# Substitutions in a minibinder against CheW

The target is the chemotaxis protein CheW from Euryarchaeota.

Target sequence: MTENDTQVIEFELNDKRYCVDLNYVAEIVDKGDLTQIPNTPSHIEGVMDLRGETTTIINPKIVFDLQNNTDGKRIIVFEGANQDSDDNIGWIVDEVHQVRQITEQEVDDPIKTENVKGVIKEDGDFVIWVEPPEVHSNQK

Starting minibinder: SNLSLDELEAILMAAALALIMAGDNDRPIESLIESLREIGRPEYQEILRRAEAFLERRRRARQ

Predicted structure:
Amino acid sequence: MTENDTQVIEFELNDKRYCVDLNYVAEIVDKGDLTQIPNTPSHIEGVMDLRGETTTIINPKIVFDLQNNTDGKRIIVFEGANQDSDDNIGWIVDEVHQVRQITEQEVDDPIKTENVKGVIKEDGDFVIWVEPPEVHSNQK
Amino acid sequence: SNLSLDELEAILMAAALALIMAGDNDRPIESLIESLREIGRPEYQEILRRAEAFLERRRRARQ
């Protein structure tokens, strides 16, 4: 009955904390062996099969030219945004934490972006609340 | 609003990742750039330059 509460999964990249709505998450798996695809952009680490579906695995650290020697340990798999393909998208992350609830009152929104729902400040640290975009876009 | 540089860098990473997933949709990074310019704090200038450079590289890659 809590309409303003949102369940999120918290994860880490480079000791920074993020969360994403549980609604977007299909599953969380340990990072295993990936099948490399030749001639793909460097942020594409490879693909894996999950229950008969191909999932494309993105490394967020490579996307932004971050140089980090630490391999990610988990993959968050997203679903529901790609209506033109059976492929899911996954992100390699460093750690995944427990599901938690967030209310809008906990969230600072000092910068409006389409993929960042806000910042939650906790005990001298912070969590960035993100929304994965739709994989396909309509014209309007 | 008092975002640290570490917070802004994390937000930039999230916006950049969204661009890769969304194909042609530059709005996540464009909206961040617009917000940083609107706030106008000098301490955000380096992050703003990085966001602008990322968008430029992405646009060149599509052309």

All structures and binding effects described here are computer predictions, not laboratory measurements.

## Trial 1: L17A

L17A shortens a leucine in the binder's first helix that rests against the target's Pro60 and Trp91. The calculation finds little difference, so the starting sequence remains the working design. Ala17 still reaches Pro60 but loses Trp91, which suggests that this position can manage without the tryptophan contact.

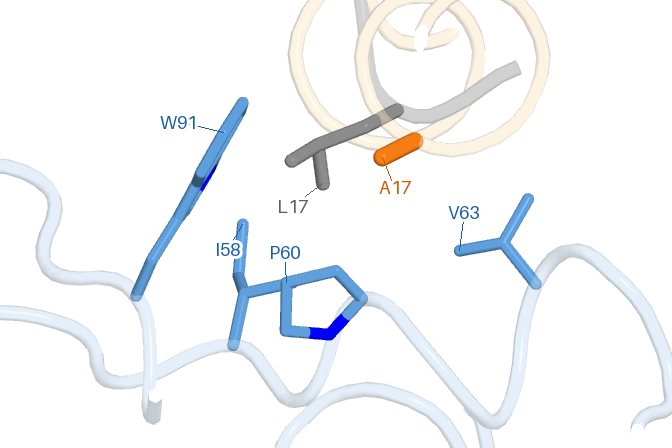
L17A beside the target's Pro60 and Trp91, with the old side chain gray, the new one orange and target residues blue. Each close-up shows one of several predicted models, with close polar atoms joined by dashes; the description keeps to bonds found in a majority of the models.

## Trial 2: P28Q

Pro28, in the binder's second helix, lies against the target's Asn115. Its replacement in P28Q is disfavored by the calculation. No reliable bound arrangement emerges, so any explanation is tentative: a flexible glutamine may lack the local rigidity that proline supplies.

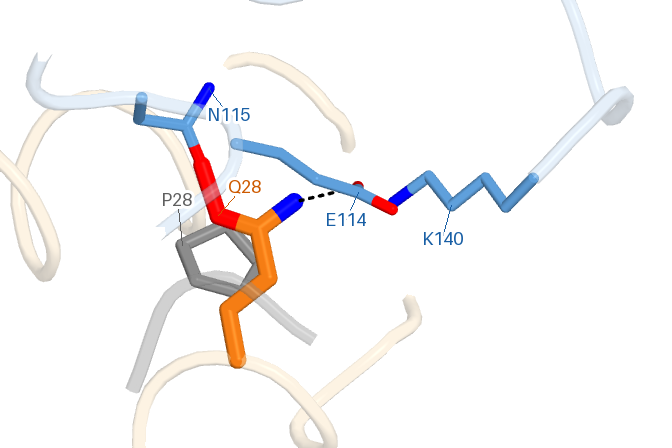
P28Q near the target's Glu114 and Asn115.

## Trial 3: E7P

E7P replaces a first-helix glutamate that leans on the target's Phe126. The calculation disfavors it and cannot place the binder with confidence. Proline lacks the backbone NH used in helical hydrogen bonds and may distort the helix, besides removing glutamate's reach and charge.

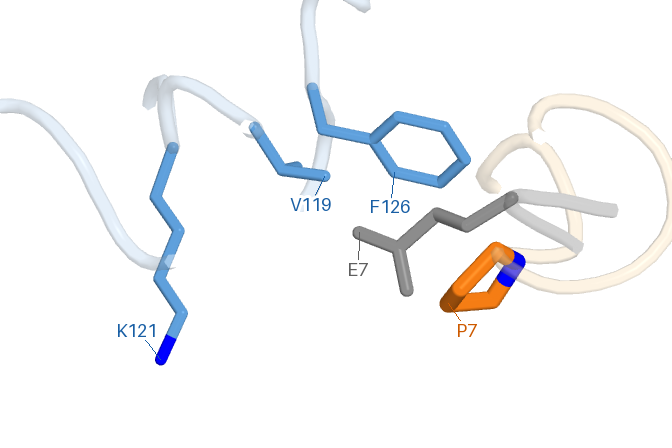
E7P with the target's Lys121 and Phe126.

## Trial 4: I20L

Ile20, late in the binder's first helix, touches the target's His43 and Val63. I20L is favored by the calculation and becomes the working design. Leu20 keeps both partners and adds Ile58, while the binder's Ala14 now meets the target's Tyr18. Leucine branches farther from the backbone than isoleucine, which probably suits both the helix and this largely nonpolar patch.

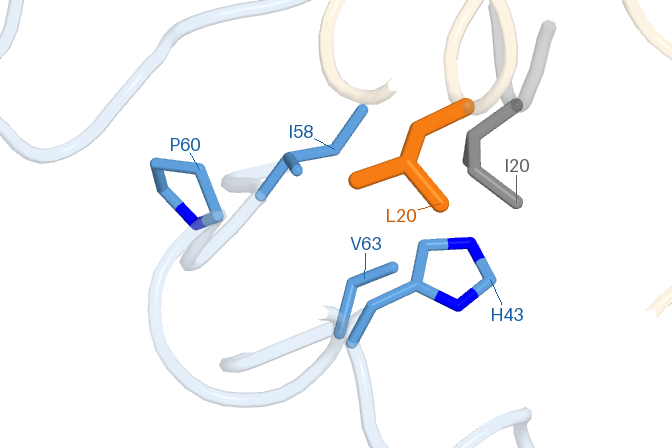
I20L among the target's His43, Ile58, Pro60 and Val63.

## Trial 5: L20K

L20K puts a charged side chain where the binder's leucine meets the target's His43, Ile58 and Val63. This substitution is disfavored, and leucine stays. Lys20 retains His43 and Val63, but the contacts gained with Ile58 and Tyr18 disappear. A slender chain with a charged tip probably fills the patch less well than a branched hydrocarbon.

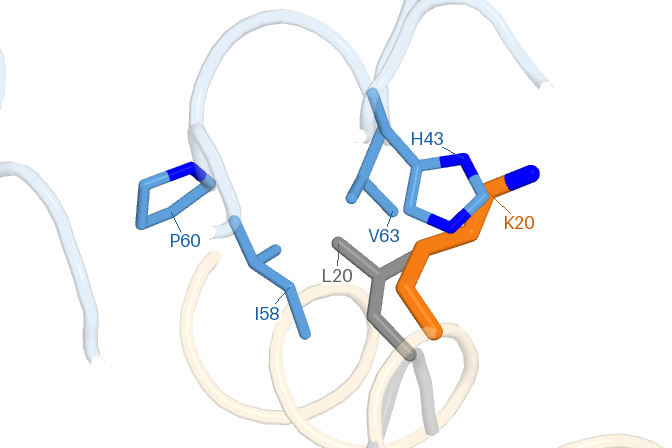
L20K with the target's His43, Ile58 and Val63.

## Trial 6: D6Y

The binder's Asp6, early in the first helix, contacts the target's Phe126. The calculation disfavors D6Y. Tyr6 keeps Phe126, lies against Lys16 and hydrogen-bonds to the backbone of Asp15, but the binder's Ile11 loses the target's Val116. The large ring may shift the helix, and the added contacts evidently do not ensure better predicted binding.

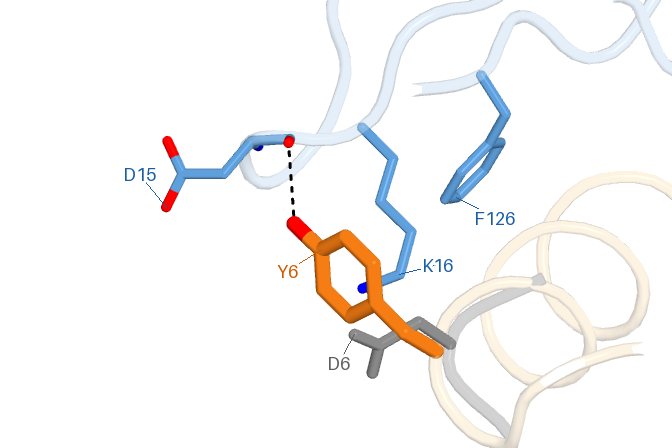
D6Y beside the target's Asp15, Lys16 and Phe126.

## Trial 7: S1I

S1I changes the binder's N-terminal serine, which hydrogen-bonds to the target's Asp108. It is disfavored by the calculation. Ile1 only grazes Pro110, and the binder's Ile11 trades the target's Val116 for Ile111. The likely cost is giving up a polar interaction for a hydrophobic group with little to bury itself against.

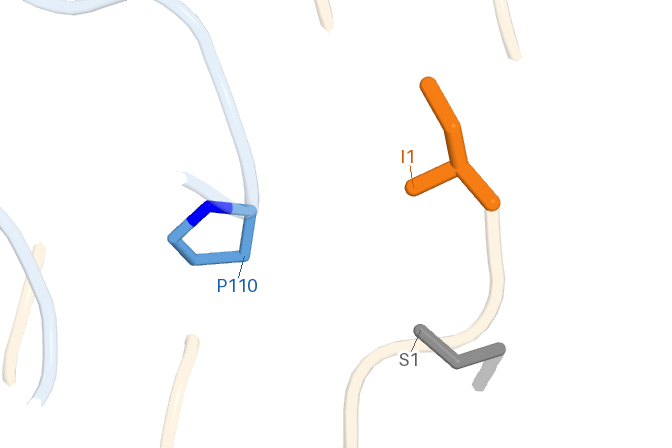
S1I near the target's Pro110, with the old binder laid onto the new pose.

## Trial 8: M21F

Met21, at the end of the binder's first helix, nestles among the target's Ile89, Trp91, Pro132 and Pro133. M21F is disfavored. Phe21 exchanges Ile89 for Phe78 and keeps the rest, while the binder's Ile11 again parts from the target's Val116. A flexible methionine may follow the shape of this hydrophobic pocket better than a rigid ring.

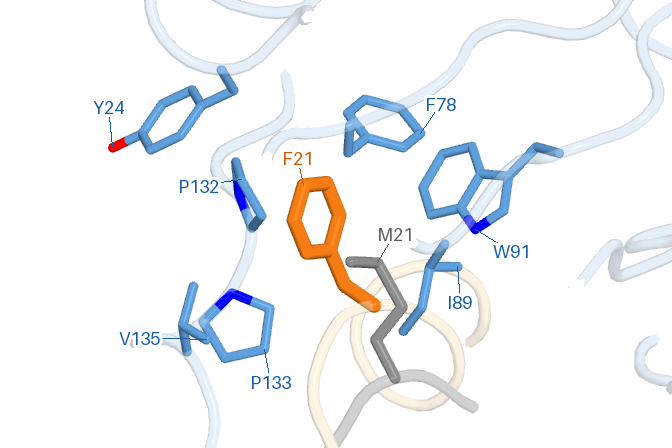
M21F among the target's Phe78, Ile89, Trp91, Pro132 and Pro133.

## Trial 9: E7D

In the working design, Glu7 touches the target's Phe126 and forms a salt bridge with Lys121. E7D, which keeps the charge on a shorter side chain, is strongly disfavored by the calculation. The model finds no convincing complex. Aspartate may fall short of Lys121 and, like proline, supports a helix less well than glutamate.

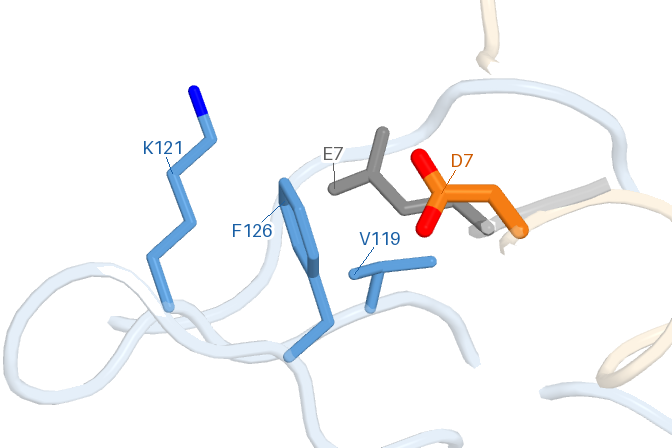
E7D with the target's Lys121 and Phe126.

## Trial 10: L3I

Leu3, in the binder's N-terminal loop, sits against the target's Pro110 and Ile111. With L3I the calculation comes out about even, and leucine is retained. Ile3 has the same partners, so this spot seems to accept either branching pattern.

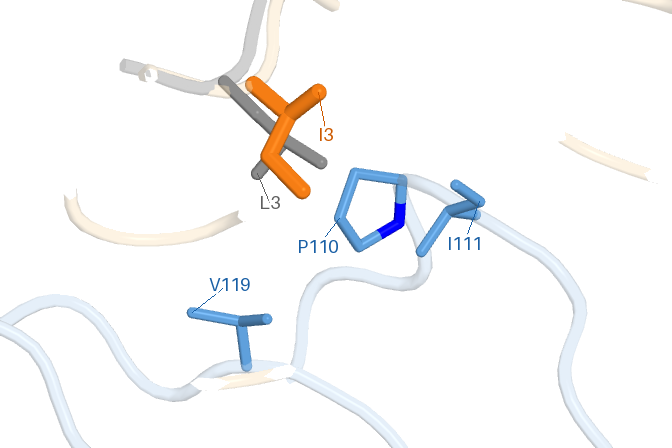
L3I beside the target's Pro110 and Ile111.

## Trial 11: A10L

A10L enlarges a first-helix alanine surrounded by the target's Lys16, Tyr18, Phe126 and Ile128, with a backbone hydrogen bond to Tyr18. The calculation strongly disfavors it, leaving the binder's placement uncertain. The helix probably lies so close to the target here that there is room for little more than a methyl group.

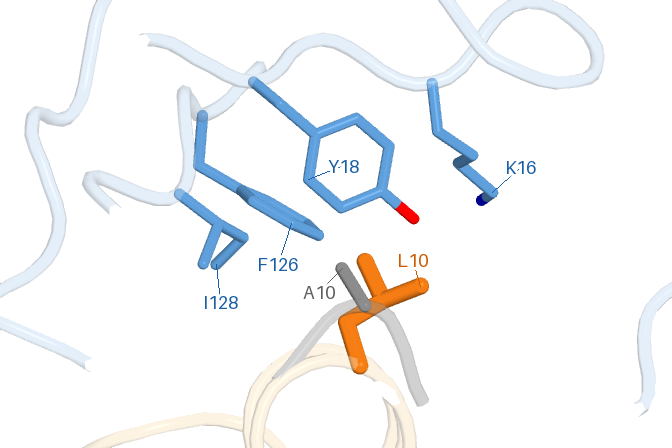
A10L among the target's Lys16, Tyr18, Phe126 and Ile128.

## Trial 12: I29M

Ile29, in the binder's second helix, has no stable contact with the target. I29M is strongly favored by the calculation and joins I20L in the working design.

Met29 makes no lasting contact either, but the loop between the binder's first two helices now engages the target's C-terminal tail. The backbones of Ala22 and Asp24 hydrogen-bond to that of the target's His136, and Asp24 also bonds to the backbone of Asn138. Methionine may repack the binder so that this loop is better placed, though the contacts do not reveal how.

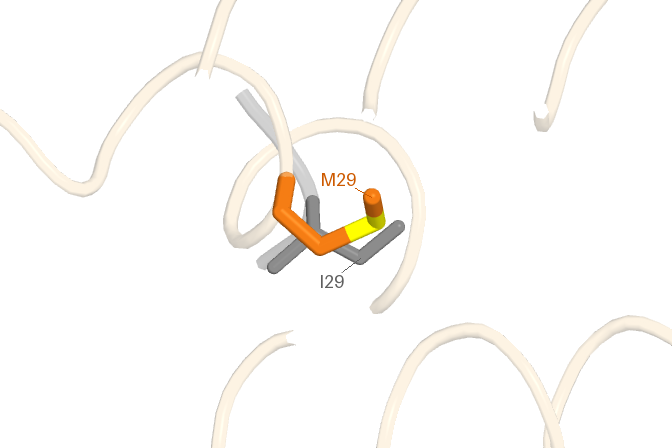
I29M, with no target residue close enough to be drawn.

## Trial 13: A18L

The binder's Ala18, in the first helix, fits against the target's Asn115 and Pro133. A18L is strongly disfavored. Leu18 adds Trp91 and Pro132, yet the binder loses its backbone hydrogen bonds to His136 and the contact between Ile11 and Val116. The extra bulk may disturb a close fit that holds the neighboring loop against the tail.

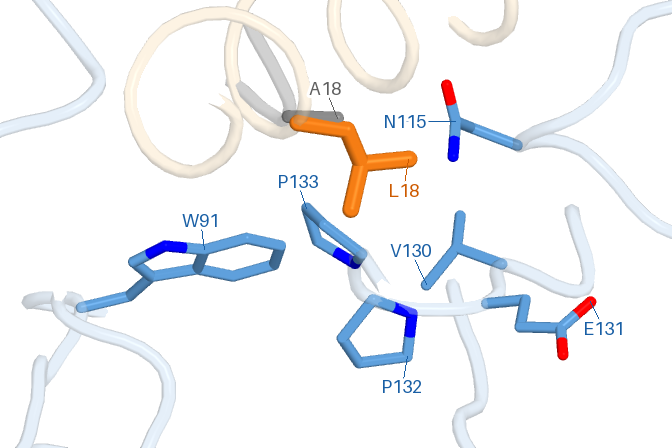
A18L among the target's Trp91, Asn115, Pro132 and Pro133.

## Trial 14: A16K

A16K introduces a lysine where a first-helix alanine touches the target's Phe64. The calculation disfavors the substitution. Lys16 of the binder lies on Val63 instead, and the binder's Ala18 and Ala22 lose Pro133, while Met21 loses Phe78. A long, charged side chain on this nonpolar surface may nudge the end of the helix out of position.

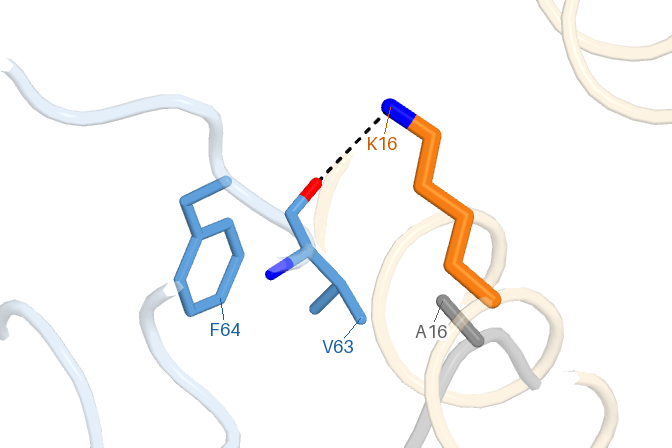
A16K beside the target's Val63 and Phe64.

## Trial 15: L32F

Leu32, in the binder's second helix, covers the target's Ile111 and Thr113. L32F is strongly disfavored by the calculation. Phe32 has the same partners, but the binder's Ile11, Leu20 and Ala22 lose their contacts with Val116, Val63 and His136, respectively. Such scattered losses suggest that the ring alters how the helices sit together.

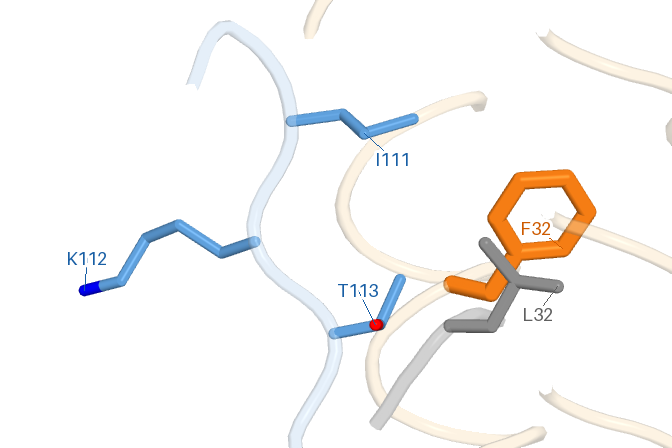
L32F near the target's Ile111, Lys112 and Thr113.

## Trial 16: A10K

A10K returns to the binder alanine enclosed by the target's Lys16, Tyr18, Phe126 and Ile128. The calculation strongly disfavors lysine here and yields no dependable pose. Since leucine fares similarly, size is the likely shared problem, perhaps compounded by a positive charge near the target's Lys16.

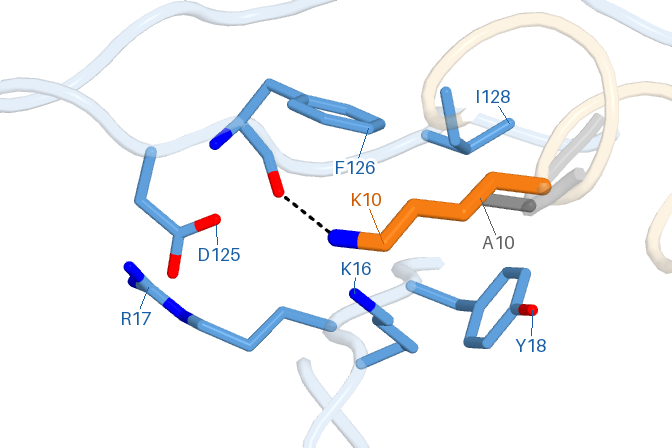
A10K with the target's Lys16, Tyr18, Phe126 and Ile128.

## Trial 17: L17D

L17D places an acid where the binder's Leu17 meets the target's Pro60 and Trp91. It is strongly disfavored, and the complex is no longer confidently modelled. Alanine was tolerated in the starting design, so lost bulk alone is an unlikely explanation. Burying a charge on a hydrophobic surface is more plausible, along with aspartate's poor fit to helices.

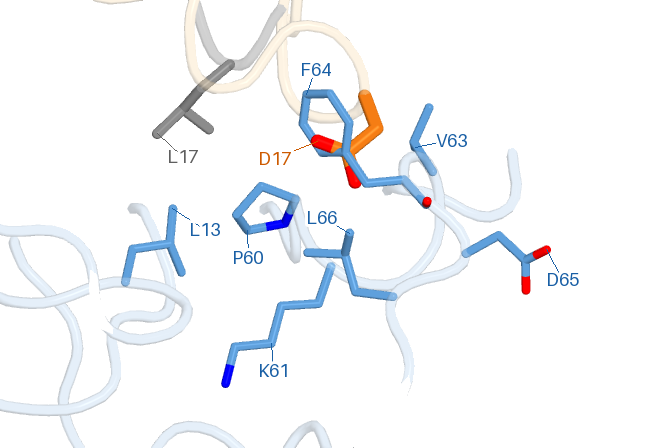
L17D near the target's Leu13, Pro60 and Phe64, with the variant laid onto the earlier design's pose.

## Trial 18: A18S

A18S adds a hydroxyl to the binder alanine lying against the target's Asn115 and Pro133. This substitution is strongly disfavored by the calculation. Ser18 hydrogen-bonds to Asn115 but leaves Pro133, as does the binder's Ala22, and the backbone bonds to His136 vanish. Together with A18L, this suggests that the site needs a side chain both small and nonpolar.

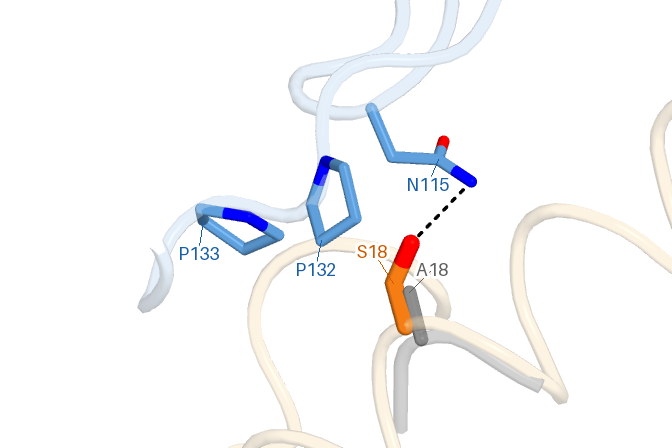
A18S beside the target's Asn115, Pro132 and Pro133.

## The resulting design: I20L+I29M

The best design overall carries I20L+I29M and is strongly favored over the starting sequence, with a confidently predicted interface.

Final sequence: SNLSLDELEAILMAAALALLMAGDNDRPMESLIESLREIGRPEYQEILRRAEAFLERRRRARQ

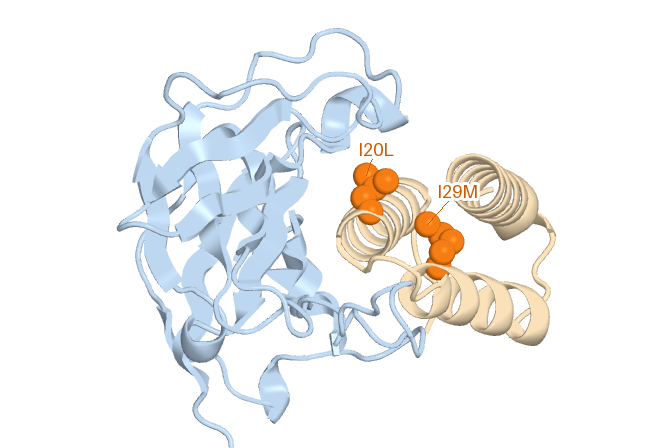
The whole final complex, with the target pale blue, the binder pale orange and the side chains that differ from the start as orange spheres.

## What CheW wants from a binder

The predictions favor a closely seated, mostly nonpolar first helix. Alanine is preferred at binder position 10, against the target's Tyr18, Phe126 and Ile128, at position 18, against Asn115 and Pro133, and at position 16, beside Phe64. Leucine suits position 20, by His43 and Val63, and methionine suits position 21, in the pocket around Ile89 and Trp91. Position 17 accepts leucine or, at least in the starting design, alanine.

Toward the binder's N-terminus, the calculation favors Glu7 for its reach to the target's Lys121, and prefers the small, polar Ser1 and Asp6 to the bulkier replacements tried. Position 3 takes leucine or isoleucine. In the second helix, the favored residues are Pro28 against the target's Asn115, Leu32 against Ile111, and Met29, which appears to help indirectly by letting the preceding loop bond to the tail around His136.

The predictions argue against bulk at positions 10 and 18, a hydroxyl at 18, aspartate at 17, lysine at 16 or 20, phenylalanine at 21 or 32, and proline or aspartate at 7. They favor preserving the fit of the whole interface over adding contacts at a single residue.